The target is Exoribonuclease II from an unclassified Synechococcus, possibly a single domain of it.

Target sequence: MREGLTIAREDQRHWQQVWFERHQSHQWPVDFLRWLRPQDRLGLVRLDELAMDVAAECPAGSLPGDALLLRVDQVDSQCDQLRLLALAR

Starting nanobody, numbered sequentially like the target: QVQLVESGGGLVQSGDSLRLSCTASGRTFSKASTGWYRQAPGKRRELVADINDDGDIEYADSVKGRFTISRDNTKDTVYLQMNSLKPEDTAVYYCNAFVFRLNQGYWGKGTQVTVSS

Modelled complex:
Amino acid sequence: MREGLTIAREDQRHWQQVWFERHQSHQWPVDFLRWLRPQDRLGLVRLDELAMDVAAECPAGSLPGDALLLRVDQVDSQCDQLRLLALAR
Amino acid sequence: QVQLVESGGGLVQSGDSLRLSCTASGRTFSKASTGWYRQAPGKRRELVADINDDGDIEYADSVKGRFTISRDNTKDTVYLQMNSLKPEDTAVYYCNAFVFRLNQGYWGKGTQVTVSS
């Protein structure tokens, strides 16, 4: 009868994917926070619009506080795929 | 829901040591990139020390040789041993963790460290 109210807390990951899938053409200002896996250029960025800190591929040499533009590189919520790309600008 | 709680801050003299702890509560995370950051008044938050999910460690140049990060996965706790403290180390120290399985970053509320000369 009432679905969705008992979805496990793993739904946060899926919710993010669905949200980004619906907004694939958008770009968002983000702030670079820190490196997560520098070898893969994977950084943590703050997306204020959603009050979230998310992983994205970031420019080499990014420093905390750098302003970047976030966009969706690839998303498929049915395949558990989300790749976000942050660019200088 | 992961919550990070820092402890161990306080007021100390130049040359003293402190050990900060950051404990994850709620859901246990098995694979995370974790680290310590600090922010002094009027300054941007900066890296202090970081241990990623494969165990690689990075330190800010200003703390190398004085600070040591470590992790105890059995207690979901990350430590920062701070030796030879200087007034310049005065800041609020924050723990951060990114939990890959959740695709989500978390910050603690911070713990104040004040080093008097």

Nothing here has been measured: the structures and the effects on binding are all computed predictions.

## Candidate 1

We begin with T34V/A97P/N103D. The binder's T34 and A97 only graze target R34, while N103, in CDR3, hydrogen-bonds to target Q16. The combination is predicted to destabilize the complex severely, and the starting design remains the incumbent. No reliable pose emerges. Proline may distort the base of CDR3, but any of the edits could contribute.

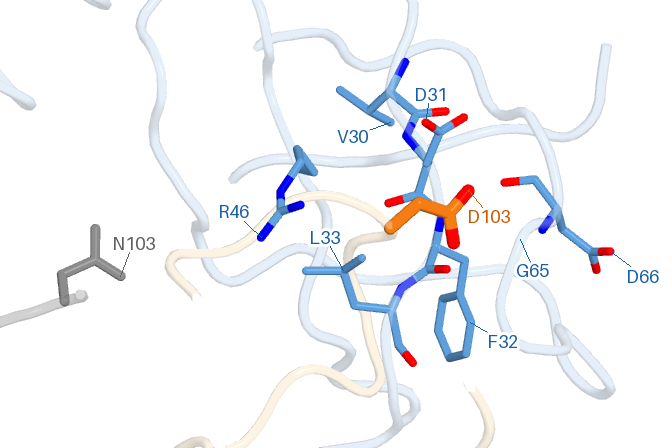
N103D is laid onto the earlier pose, with the old side chain gray, the new one orange and target residues, including D31, L33 and R46, blue. Only one of the repeated predictions is pictured each time, with dashes for its possible hydrogen bonds; the text counts only contacts that most of the models share.

## Candidate 2

S33I/D53H/R101T changes a residue in each CDR. Binder S33 hydrogen-bonds to target R34 through both backbone and side chain, D53 forms a salt bridge with target R37, and R101 makes a backbone hydrogen bond to target R13. This is a far poorer predicted binder, with no dependable placement. Removing a hydroxyl and a negative charge that both face arginines is a plausible cause.

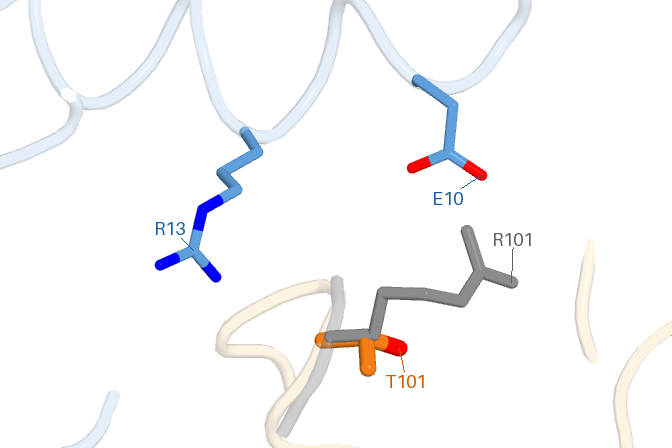
R101T is overlaid on the earlier pose beside target E10 and R13.

## Candidate 3

Next is a single edit in CDR3, Q104L. The glutamine rests against target Q12 and hydrogen-bonds to target Q16. Leucine is predicted to boost binding, and this becomes the incumbent. It keeps the Q12 packing but cannot make the hydrogen bond. The gain may arise elsewhere: binder Y37 now packs on target L33, binder R44 pairs with target D31, and binder W107 lies against target D53.

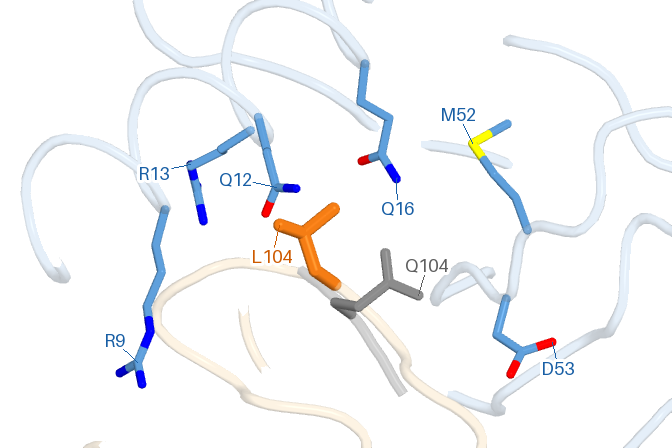
Q104L is shown with target Q12, R13 and Q16.

## Candidate 4

G35A adds a methyl group in CDR1, where the glycine scarcely reaches target R34. Predicted binding hardly moves, so the incumbent stays. Alanine does pack on that arginine, but losses may offset this: binder Y37 and N96 lose hydrogen bonds to target R34 and D53 respectively, and binder R44 loses its salt bridge.

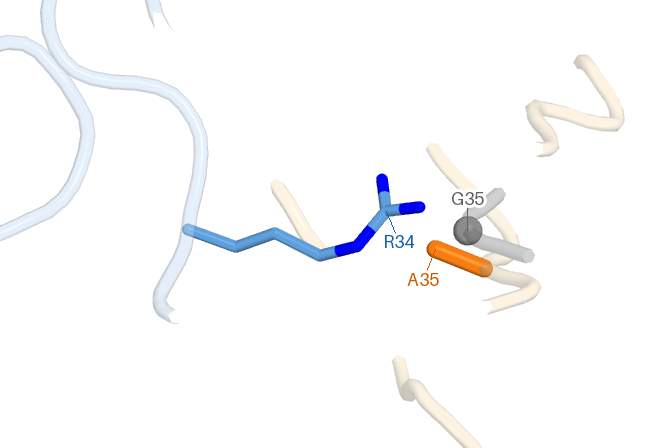
G35A is shown next to target R34.

## Candidate 5

Consider S33D/R101I. Binder S33 hydrogen-bonds to target R34, and in the incumbent R101 has a salt bridge to target E10 alongside its backbone bond to R13. The pair is predicted to diminish binding sharply. Without a trustworthy pose we can only infer why: isoleucine cannot pair with E10, and aspartate, despite its complementary charge, may not fit where serine does.

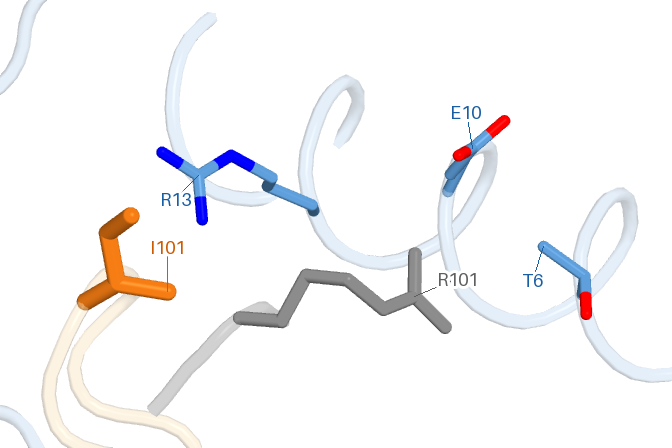
R101I is placed on the earlier pose near target T6, E10 and R13.

## Candidate 6

In S33D/F98S/L102V, the same serine edit joins two in CDR3. Binder F98 lies on target L36, L44 and A55, and L102 leans on target R9. The prediction is a strongly destabilized complex with no settled arrangement. Serine would leave much of a hydrophobic patch uncovered, although S33D is also under suspicion.

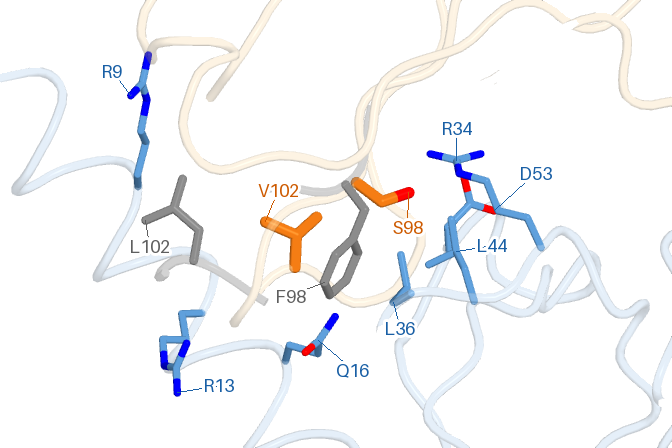
F98S and L102V are superimposed on the earlier pose, with target R9, L36 and L44.

## Candidate 7

Now take G35A/N52D/G105A. The binder's glycines brush target R34 and D53 respectively, and N52, in CDR2, hydrogen-bonds to the backbone of target L36. Together the edits give a much better predicted binder, our new incumbent.

A35 packs on target R34 and A105 on target L44, while D52 gives up the hydrogen bond and makes only glancing contact. Binder Y37 and L47 also settle against R34, and S33 against L36, though Y37 and D50 lose other contacts. Closer packing probably helps. Since G35A alone made little difference, the gain appears to need at least one of its companions.

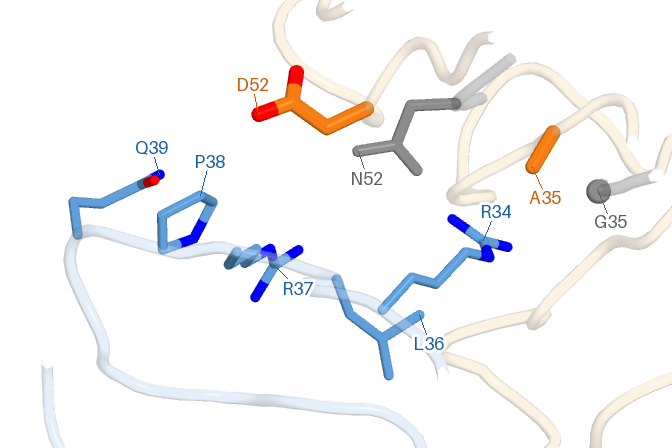
N52D and G35A are shown along target R34, L36, P38 and Q39.

## Candidate 8

S33V/A35G edits CDR1, where both residues contact target R34 and the serine also touches target L36. Binding is predicted to fall steeply, and no credible pose is found. Earlier designs tolerated glycine at 35, which points toward the valine, bulkier than serine and lacking its hydroxyl. Still, the edits are not tested separately here.

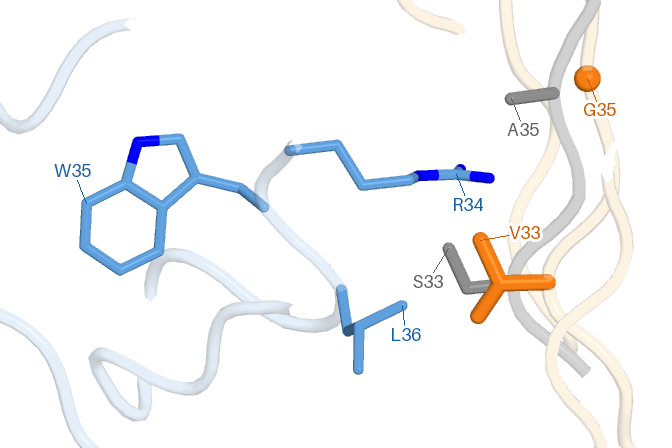
S33V and A35G appear with target R34, W35 and L36.

## Candidate 9

A97Y/R101Y puts two tyrosines into CDR3. Binder A97 has marginal contact with target R34, and R101 makes its backbone hydrogen bond to target R13. These edits are predicted to destabilize the complex greatly. Neither tyrosine gains much contact, and the R13 bond disappears. Binder L47 reaches target P64 and N103 bonds to target Q16, apparently without compensating. Perhaps the rings displace the loop.

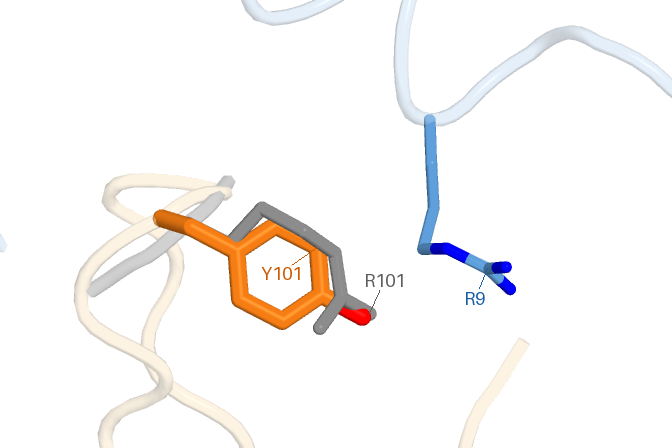
R101Y is shown near target R9.

## Candidate 10

With F98L/N103G, two CDR3 side chains shrink. F98 covers target L36, L44 and A55, whereas N103 now only skims target R13, Q16, A55 and L82. The result is a much poorer predicted binder whose position is uncertain. Leucine may be too small to replace the ring, or glycine may loosen the loop.

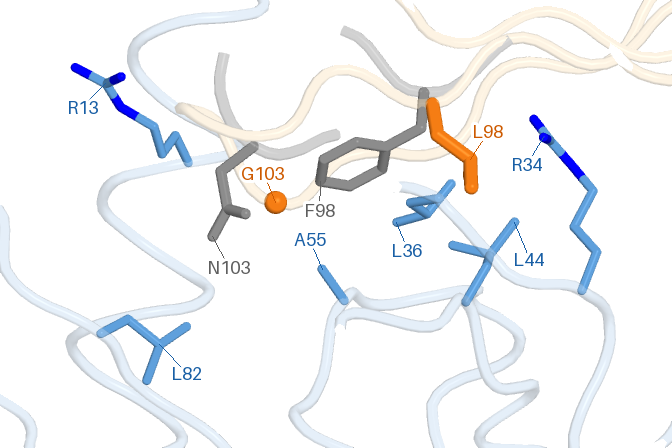
F98L and N103G are mapped onto the earlier pose among target L36, L44, A55 and L82.

## Candidate 11

L104P replaces the binder leucine that packs on target Q12. This edit alone is predicted to diminish binding drastically, leaving no convincing pose. Glutamine and leucine both fit here, so the likely trouble is the backbone: proline restricts its shape and removes an amide hydrogen.

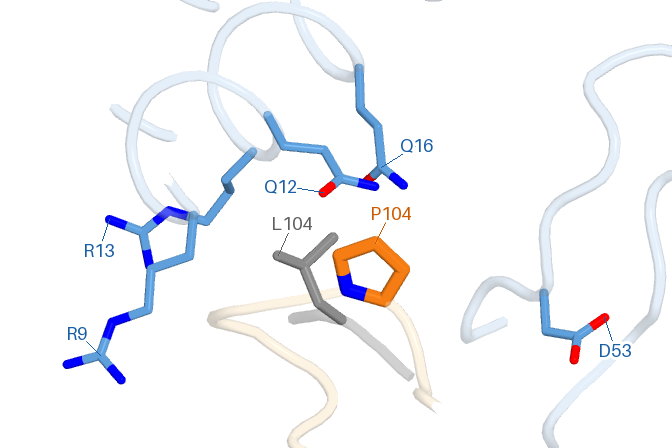
L104P is laid over the earlier pose beside target Q12, R13 and Q16.

## Candidate 12

We turn to D53V/F100I/N103D. Binder D53 pairs with target R37, F100 packs on target L36, R37 and L42, and N103 lightly touches the area around target R13. Predicted stability is essentially unchanged, and we keep the incumbent.

I100 loses most of the ring's packing, and binder A105 leaves target L44. In exchange, V53 packs on R37 and makes a backbone hydrogen bond with L36, while D103 contacts R13. Neighboring binder D54 takes over the R37 salt bridge, which may cushion the loss of D53.

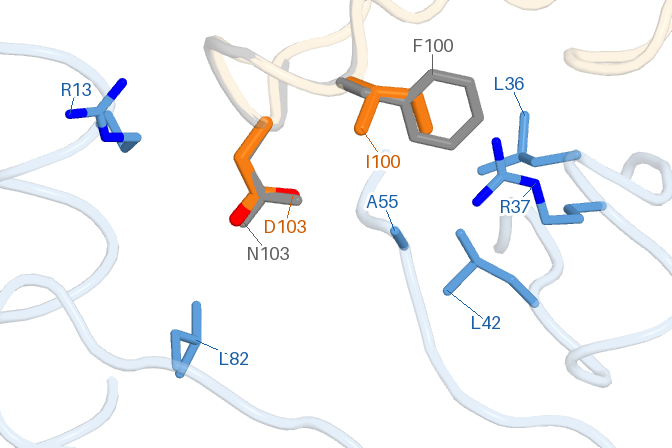
N103D and F100I are shown with target R13, L36, R37 and L42.

## Candidate 13

N103F/L104Q alters adjacent CDR3 residues. The asparagine sits loosely near target R13, Q16, A55 and L82, and the leucine rests on target Q12. The pair is predicted to stabilize the complex and is carried forward. F103 packs on A55 and Q104 regains its Q16 hydrogen bond, though binder F100 loses target L42. Leucine was preferred at 104 earlier, so either the new ring drives the gain or the best choice there depends on its neighbors.

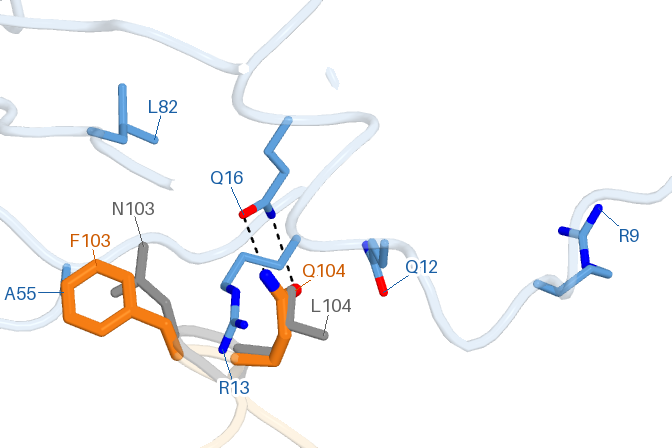
L104Q and N103F are shown with target Q12, Q16, A55 and L82.

## Candidate 14

D53S/D54S removes two negative charges from CDR2. Binder D53 forms the salt bridge to target R37, and D54 hydrogen-bonds to target Q39. This candidate is a poorer predicted binder than the incumbent. Neither serine holds a lasting contact. Unlike in candidate 12, no neighboring aspartate remains to take over R37, which may explain the difference.

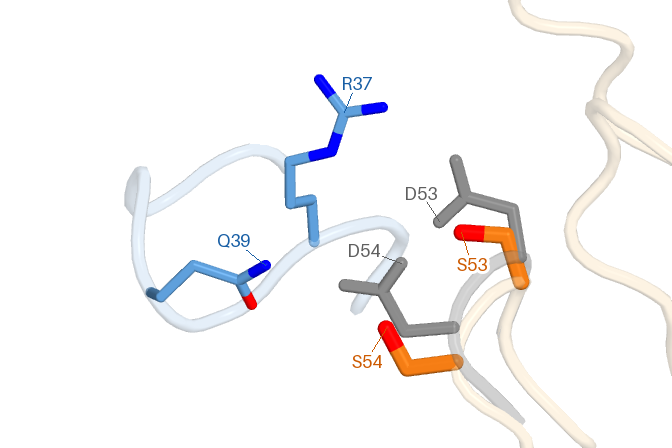
D53S and D54S are shown with target R37 and Q39.

## Candidate 15

T34N/D52Y changes two lightly engaged binder residues, with T34 close to target R34 and D52 close to target L36 and P38. The edits are predicted to boost binding, making this the incumbent. N34 remains peripheral, but Y52 packs on target W35 and P38, both good partners for an aromatic ring. Binder D50 also gains a salt bridge to R34, and D53 packs on R37. Tyrosine is the likelier contributor, though it is not tested alone.

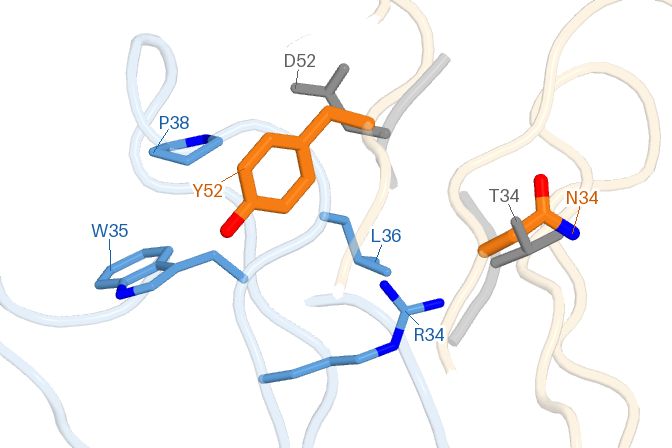
D52Y and T34N appear with target R34, W35, L36 and P38.

## Candidate 16

Y52Q/F103D swaps two binder rings for polar groups. Y52 lies on target W35 and P38, and F103 on target A55. The predicted complex is about as stable as before, so the incumbent stands. Q52 keeps only P38, D103 contacts target R13 instead, and the new contacts of binder D50 and D53 vanish. An acid near R13 might compensate, but the contacts do not fully explain the tie.

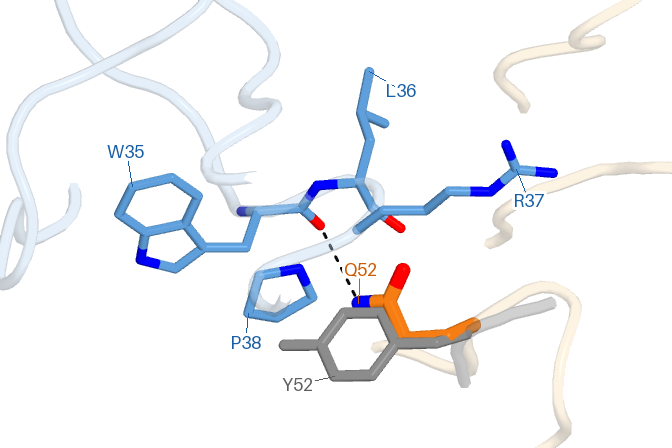
Y52Q is shown beside target W35 and P38.

## Candidate 17

Y52W/Q104R enlarges two binder residues. Y52 contacts target W35 and P38, while Q104 packs on target Q12 and R13 and hydrogen-bonds to Q16. A large loss of binding is predicted, and the pose is unresolved. Tryptophan may be too bulky, or arginine may be repelled by target R9 and R13.

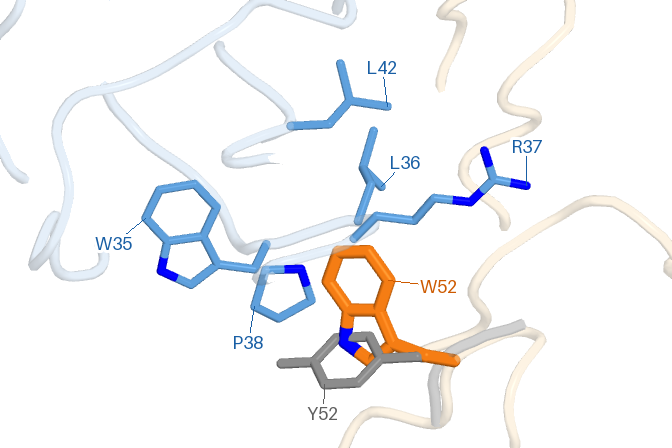
Y52W is set onto the earlier pose near target W35, L36 and P38.

## Candidate 18

N34G/D53S pairs edits in CDR1 and CDR2. Binder N34 hardly contacts target R34, while D53 both packs against target R37 and forms a salt bridge with it. The candidate is predicted to destabilize the complex heavily and yields no reliable pose. Losing the charge pair may hurt even with binder D54 present, and glycine could make CDR1 too flexible.

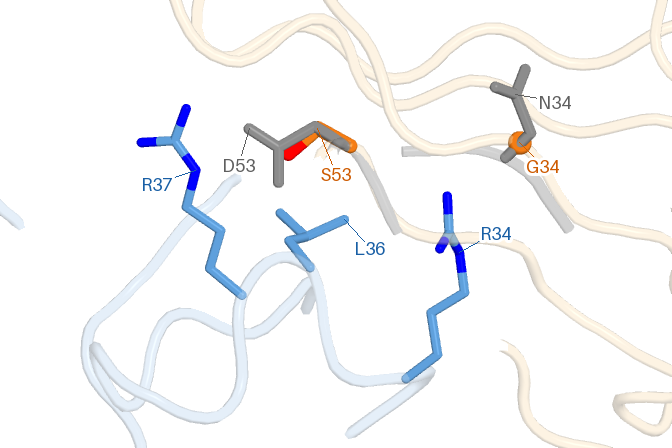
D53S and N34G are overlaid on the earlier pose with target R34, L36 and R37.

## What the target wants

The best design overall is candidate 15, a far better predicted binder than the start, with a confidently modelled interface. It carries T34N/G35A/N52Y/N103F/G105A, and position 104 is back to glutamine.

Final sequence: QVQLVESGGGLVQSGDSLRLSCTASGRTFSKASNAWYRQAPGKRRELVADIYDDGDIEYADSVKGRFTISRDNTKDTVYLQMNSLKPEDTAVYYCNAFVFRLFQAYWGKGTQVTVSS

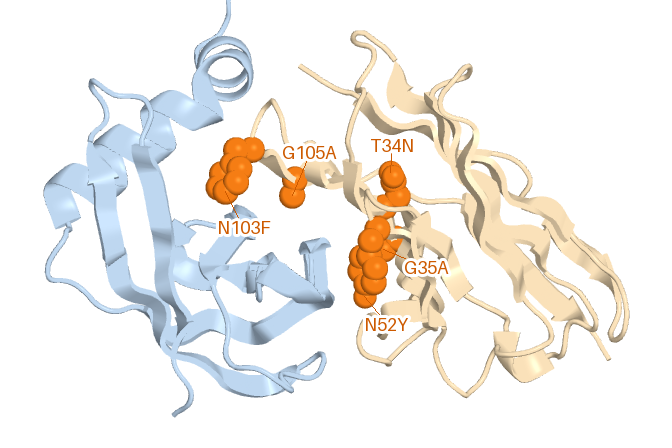
The final complex shows the target in pale blue and the binder in pale orange, with side chains that differ from the start as orange spheres.

The predictions favor surrounding target R34 with polar partners from binder S33, D50 and N96, and with packing from A35, Y37 and L47. Target R37 appears to want a nearby acid, best supplied by binder D53. On the hydrophobic patch of target L36, L44 and A55, they favor phenylalanines at binder 98, 100 and 103 and a small alanine at 105. Binder Y52 suits target W35 and P38, although positions 52, 100 and 103 accept other side chains in some combinations. Along the target's helix, binder R101 holds R13 through a backbone bond and Q104 bonds to Q16, while the framework's W107 bonds to target D53.

The predictions argue against proline at binder 104 and against stripping both acids from 53 and 54. Every candidate replacing S33, A97, F98 or R101 also fares far worse, always alongside other edits, so these are prudent residues to keep rather than proven requirements.